User: The target is a bacterial transcription factor zinc-finger domain-containing protein, possibly just one domain of it. How does this 66-residue minibinder sit on it?

Target: MNCPVCRKAMVVLELNQVEIDYCVACGGIWLDAGELELLLGNSGAKDDVLKSFTPDTGTKERKIRCPICSKKMIKVICGKENKVLIDRCPNNDGLWFDEGELYQIVKMGGLGENDKVTEMLKDMLGAHLFTDEHRRVRR

Starting design: NELVIILREGYTDEDLADLLRSFREGLDSPPEDMSSARRELFEQFGELLAEAFRRRGFDNVRVEIQ

Expert: The structures and binding outcomes here are all predictions, with no measurements behind them. The binder's first strand pairs with a target strand, Val4 and Ile6 making backbone hydrogen bonds to target Glu14 and Val12. Binder Leu3 lies against target Leu13 and Met120, and binder Arg8 forms a salt bridge with target Glu19. From the binder's helices, Leu19 meets target Ala9 and Val11, and Phe53 meets target Leu13 and Tyr22. Binder Phe58, in a loop, rests on the target's helical Met120, Asp123 and Met124. Each variant is compared with the baseline, the best design so far.

User: Suppose L3V+F58Q were present. Would this become a poorer binder?

Expert: Yes, a far poorer one is predicted. Binder Leu3 and Phe58 both cover the hydrophobic patch around target Met120, and the variant has no reliable pose. Shortening one and making the other polar may leave that patch poorly filled.

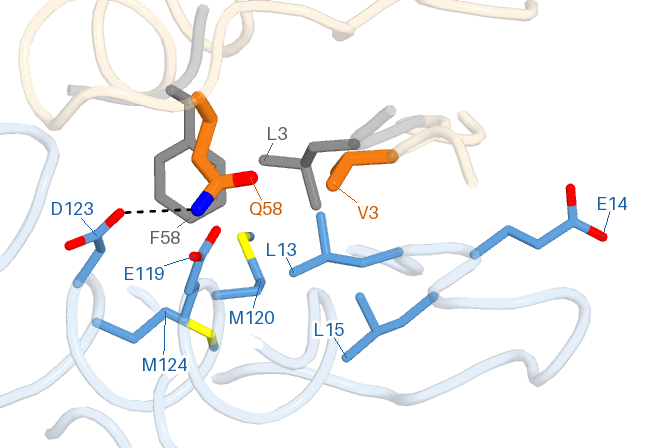
L3V+F58Q near target Leu13, Met120 and Met124, with old side chains gray, new ones orange and target residues blue. Dashes in these pictures mark polar contacts in a single prediction; some don't hold up in repeat predictions, and the text doesn't count them.

User: Describe the binding consequence of L7M+R24I.

Expert: A predicted decline. The variant cannot be placed confidently, yet neither binder Leu7 nor Arg24 steadily touches the target in the baseline, so contacts do not explain it.

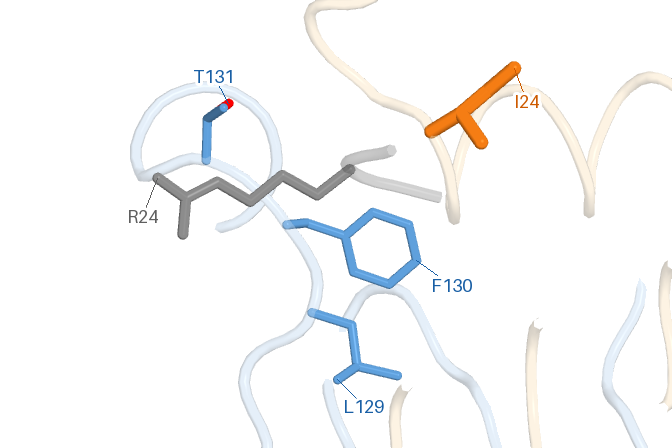
R24I laid onto the baseline pose, near target Leu129, Phe130 and Thr131.

User: Does V4Y+R56I render the binder less effective?

Expert: Yes, far less effective in the prediction, with no dependable pose. In the baseline, binder Val4 pairs with target Glu14 and binder Arg56 leans on target Ala127. Either the bulky tyrosine or the branched isoleucine could fit badly.

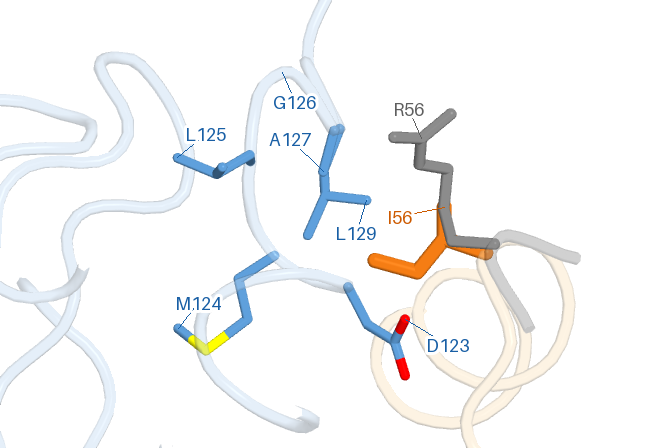
R56I near target Asp123, Met124 and Ala127.

User: With L3R+G57E, would binding be poorer?

Expert: Yes, it is expected to be much poorer, and the pose becomes uncertain. Binder Arg3 would bring charge between target Leu13 and Met120. Binder Gly57 grazes target Asp123, which might repel a glutamate.

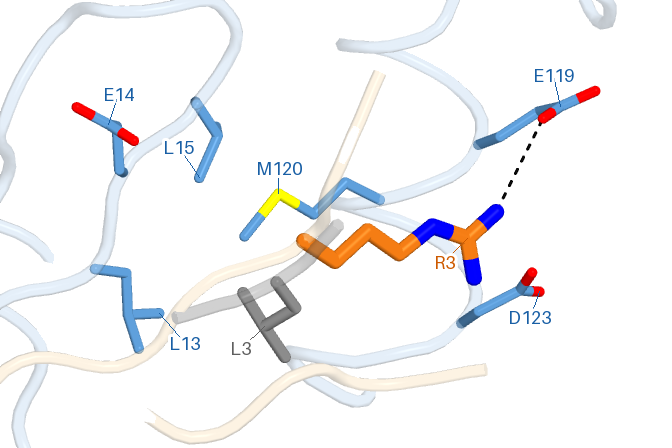
L3R near target Leu13, Leu15 and Met120.

User: Sum up the effect of N1G+L3M.

Expert: Essentially none is predicted. Binder Gly1 loses asparagine's hydrogen bond to target Glu119 and only brushes target Lys116. Binder Met3 trades target Leu13 and Met120 for Leu15 and Met124, apparently preserving hydrophobic cover. Neither edit is kept.

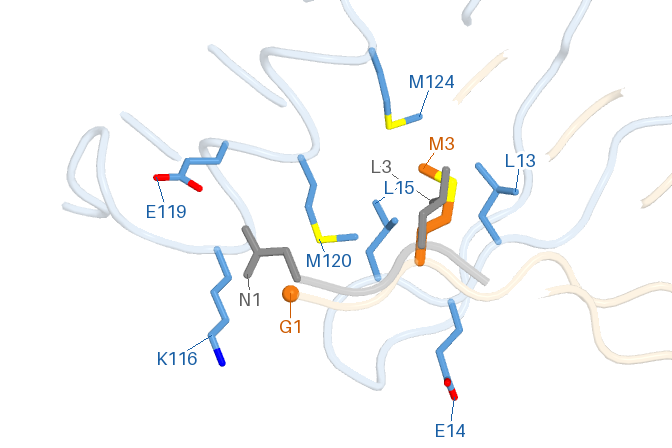
N1G+L3M near target Leu15, Lys116, Glu119 and Met124.

User: Does V4E+A52K make the binder less effective?

Expert: Yes, less effective as modelled, with no trustworthy placement. Binder Val4 lies against target Glu14, so a glutamate there may be repelled. Binder Ala52 has no steady contact, though its edit could also contribute.

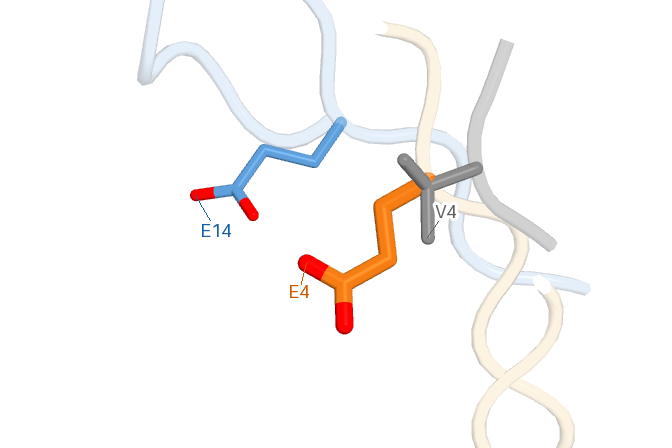
V4E beside target Glu14.

User: Suppose V4I+F58V were present. Would binding suffer?

Expert: No, it is predicted to be about as good as before. Binder Ile4 keeps the backbone bond and packing with target Glu14. Binder Val58 retains target Met120 and Asp123 but loses Met124, which binder Phe53 picks up, perhaps compensating. The baseline stays.

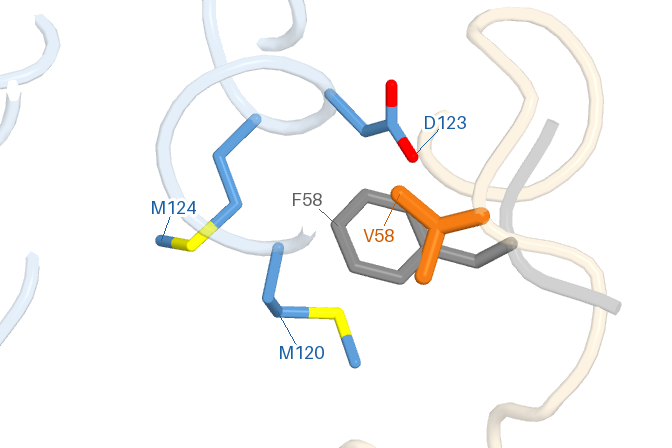
F58V near target Met120, Asp123 and Met124.

User: Briefly, what is the consequence of N1H+L49Y?

Expert: A computed decline, leaving the pose unresolved. Histidine may disturb binder Asn1's hydrogen bond to target Glu119, or tyrosine may crowd the spot where binder Leu49 meets target Val11.

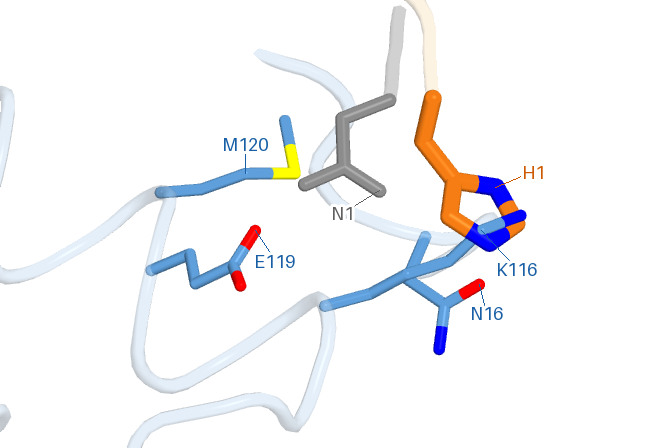
N1H laid onto the baseline pose, near target Lys116 and Glu119.

User: Does L3R+R21A weaken binding?

Expert: Yes, predicted binding is far weaker, and no reliable pose emerges. Binder Arg21 has no steady contact, while Leu3 sits on target Leu13 and Met120. A second large drop with L3R suggests that charge suits this patch poorly, although neither variant isolates it.

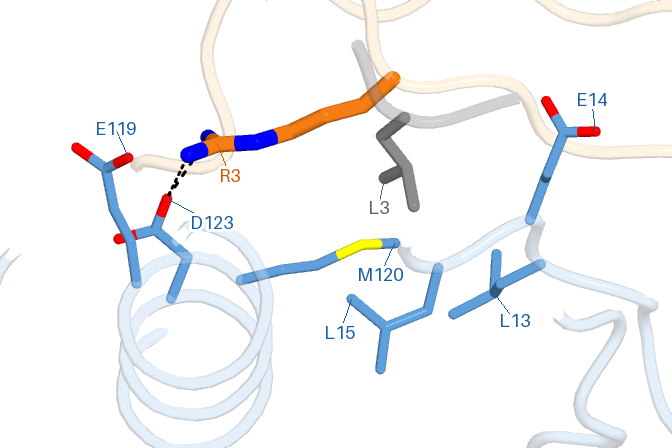
L3R near target Leu13, Glu119 and Met120.

User: Would R24Y+F58R make this a poorer binder?

Expert: No, about as good, by prediction. Binder Arg58 loses the ring's contact with target Met124, but lies along target Met120 and forms a salt bridge with Asp123. Its long stem and charged tip plausibly suit this mixed surface. Binder Phe53 gains target Asp123 and Met124, while binder position 24 still makes no steady contact. Neither edit carries forward.

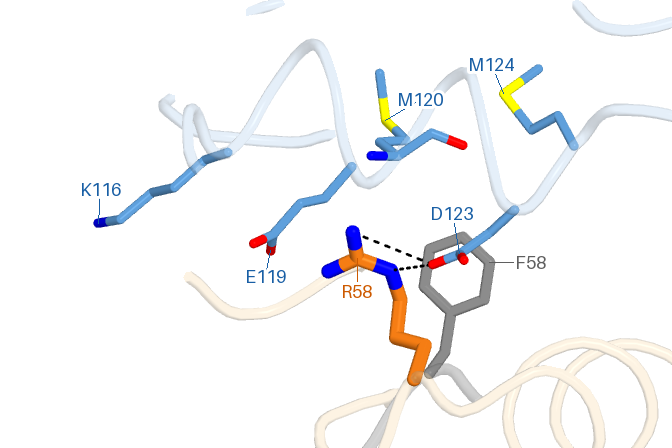
F58R near target Met120, Asp123 and Met124.

User: Describe the consequence of L19I+M34P.

Expert: A predicted improvement. Binder Ile19 keeps target Ala9 and Val11 and adds Met10, while binder Ser22 gains target Val24 and Ala25, suggesting a better-seated first helix. Binder Ile6 shifts from target Glu19 to Glu14. Binder position 34 stays off the interface, but proline could stiffen its loop, so the credit cannot be divided. Both edits enter the baseline.

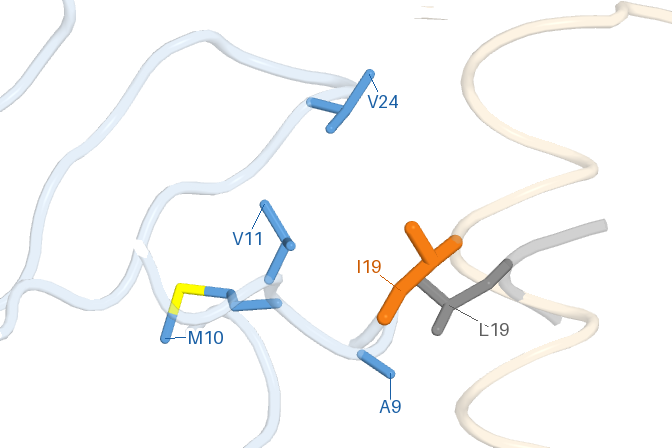
L19I near target Ala9, Met10 and Val11.

User: Does R55K+F58V render the binder less effective?

Expert: Yes, it is computed to be less effective. In this baseline, binder Phe58 spans target Met120, Asp123, Met124 and Ala127, whereas valine reaches only Asp123. Binder Tyr11 also loses its hydrogen bond to the backbone of target Met10, and binder Phe53 loses target Val11. Neither side chain at binder position 55 makes steady contact.

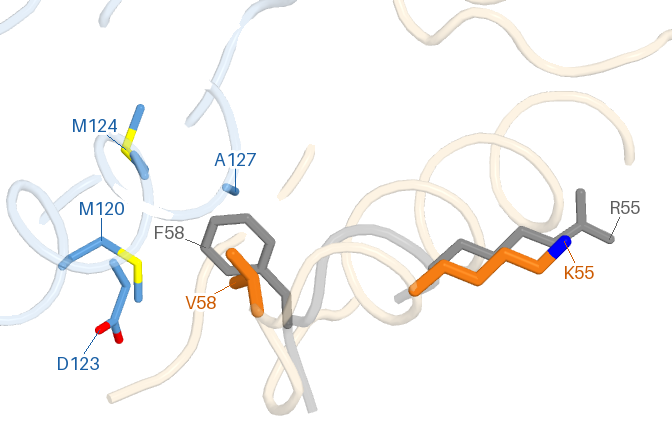
R55K+F58V with target Met120, Asp123, Met124 and Ala127.

User: Suppose V4I+L49I were present. Would binding be poorer?

Expert: No, it is predicted to be far better. Binder Ile4 holds target Glu14 as valine does, and binder position 49 has no steady contact in either this baseline or the variant. Binder Asp18 gains target Ala9, while binder Ile5 loosens from target Leu13. These small shifts do not explain so large a gain. Both edits join the baseline.

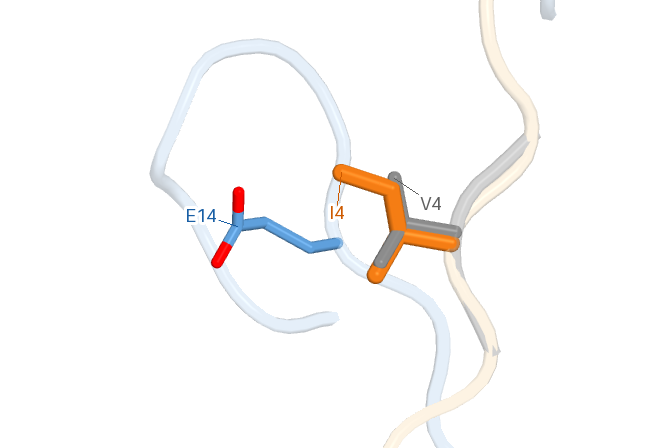
V4I beside target Glu14.

User: Sum up the effect of L3V+R24L.

Expert: A steep predicted decline, without a dependable pose. Binder Arg24 only grazes target Arg135, whereas binder Leu3 bridges target Leu13 and Met120. Both variants with L3V fare badly, so valine may be too short there.

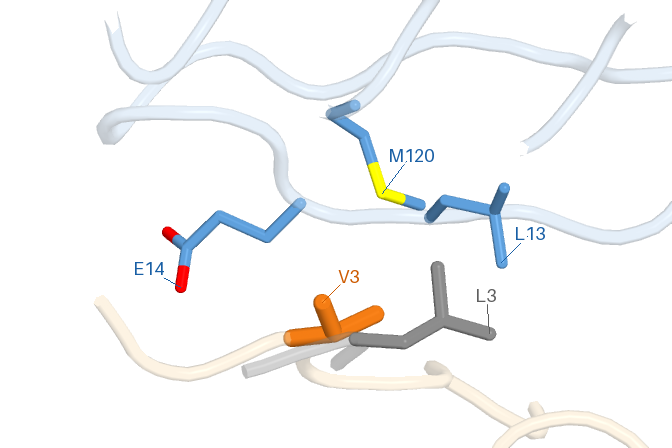
L3V near target Leu13, Glu14 and Met120.

User: Does I5V+F58V make the binder less effective?

Expert: Yes, far less, as modelled. Binder Val5 settles against target Leu13, which isoleucine only brushes. However, binder Val58 gives up target Met120, Met124 and Ala127, and binder Phe53 loses target Val11. The lost hydrophobic cover probably outweighs the gain.

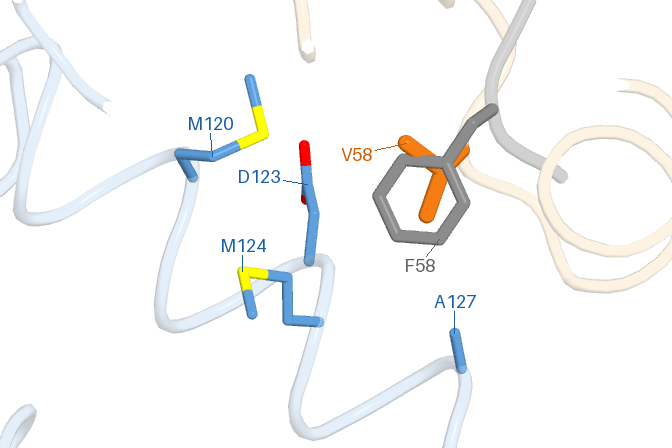
F58V near target Met120, Met124 and Ala127.

User: With I5V+S22D, would binding be poorer?

Expert: Yes, poorer binding is expected. Binder Asp22 keeps serine's contacts with target Val24 and Ala25 and adds a salt bridge to Lys8, and binder Val5 again meets target Leu13. But binder Asp18 loses target Lys8 and Ala9, including a hydrogen bond to the latter's backbone. The two aspartates may compete for one site.

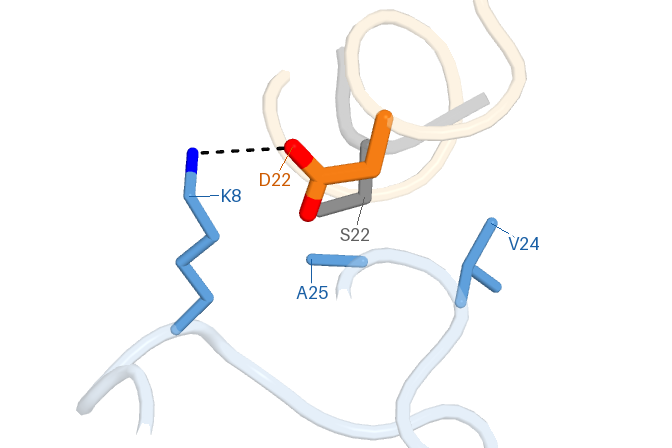
S22D near target Lys8, Val24 and Ala25.

User: Briefly, what is the consequence of D18E+F58V?

Expert: A decline in computed binding. Binder Glu18 still touches target Lys8 and bonds to the backbone of Ala9, but no longer packs against that alanine. Binder Val58 again holds only target Asp123, and binder Phe53 loses target Val11, a recurring pattern that suggests valine is too small in this setting.

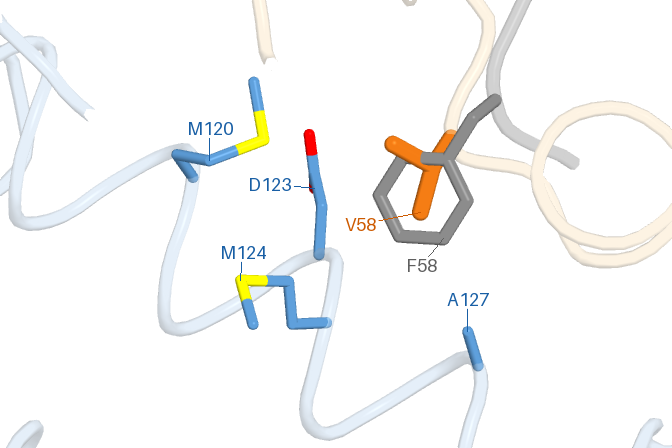
F58V near target Met120, Asp123 and Ala127.

User: Does S22D+F42E weaken binding?

Expert: Yes, greatly, according to the prediction. The pose shifts: binder Asp22 forms a salt bridge with target Lys8 but leaves Val24 and Ala25, and binder Asp18 loses target Lys8 and its bond to Ala9. Binder position 42 has no steady target contact either way, but replacing its ring with a charge might unsettle the binder's own core.

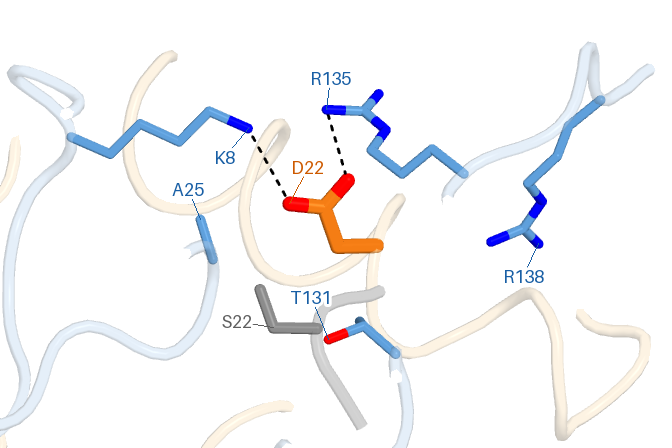
S22D with the old binder laid onto the new pose, near target Lys8, Ala25 and Arg135.

User: Suppose D15S+F53P were present. Would this be a poorer binder?

Expert: Yes, a much poorer one is predicted, with no reliable placement. In the baseline, binder Asp15 touches target Ala9, and binder Phe53 covers target Val11, Leu13 and Tyr22. Proline removes that ring and may break the second helix, though D15S could share the blame.

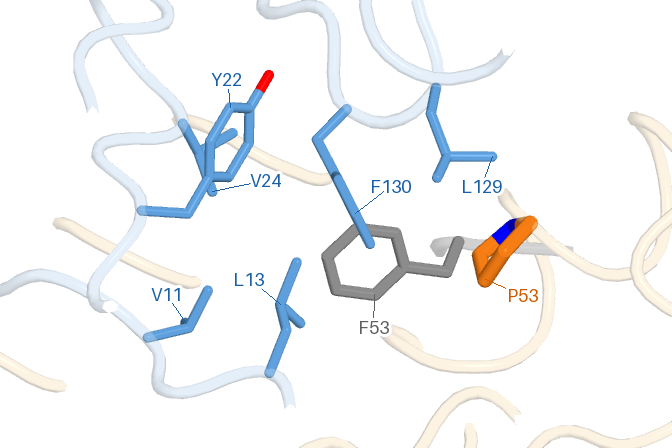
F53P near target Val11, Leu13 and Tyr22.

User: Which design is best overall, and what does this target want from a binder?

Expert: The best carries V4I+L19I+M34P+L49I and is predicted to bind far better than the start.

Final design: NELIIILREGYTDEDLADILRSFREGLDSPPEDPSSARRELFEQFGELIAEAFRRRGFDNVRVEIQ

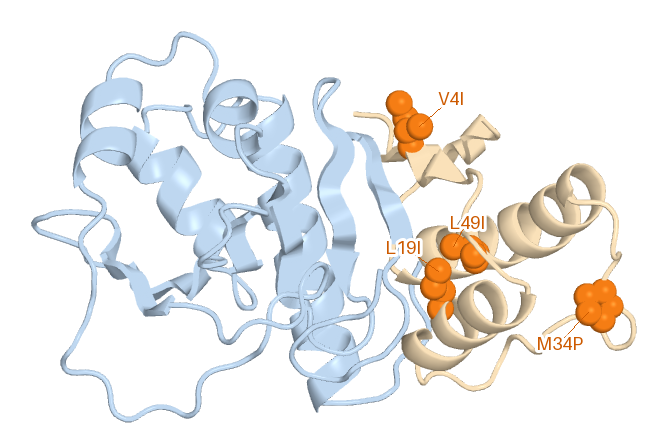
The final complex, with the target pale blue, the binder pale orange and side chains that differ from the start as orange spheres.

The predictions favor a binder strand paired with target Val12 and Glu14, with hydrophobic side chains alongside. Binder Ile4 and Ile6 supply the pairing. Binder position 3 does best with leucine or methionine near target Leu13 and Met120, while binder Ile19 and Phe53 cover the surface around target Val11. At binder position 58 they favor reach across target Met120 and Asp123, from phenylalanine or, on the starting design, arginine. Polar contacts complete the interface: binder Arg8 with target Glu19, and binder Tyr11 and Asp18 with the target backbone. The retained edits arrive in pairs, so none earns credit alone.

The predictions disfavor variants with valine or arginine at binder position 3, tyrosine or glutamate at 4, aspartate at 22, glutamate at 42, proline at 53 or glutamine at 58. Valine at 58 is tolerated on the starting design but accompanies declines on the improved baselines. These cautions also rest on paired edits, but together they favor preserving hydrophobic cover and existing hydrogen bonds over adding a salt bridge at their expense.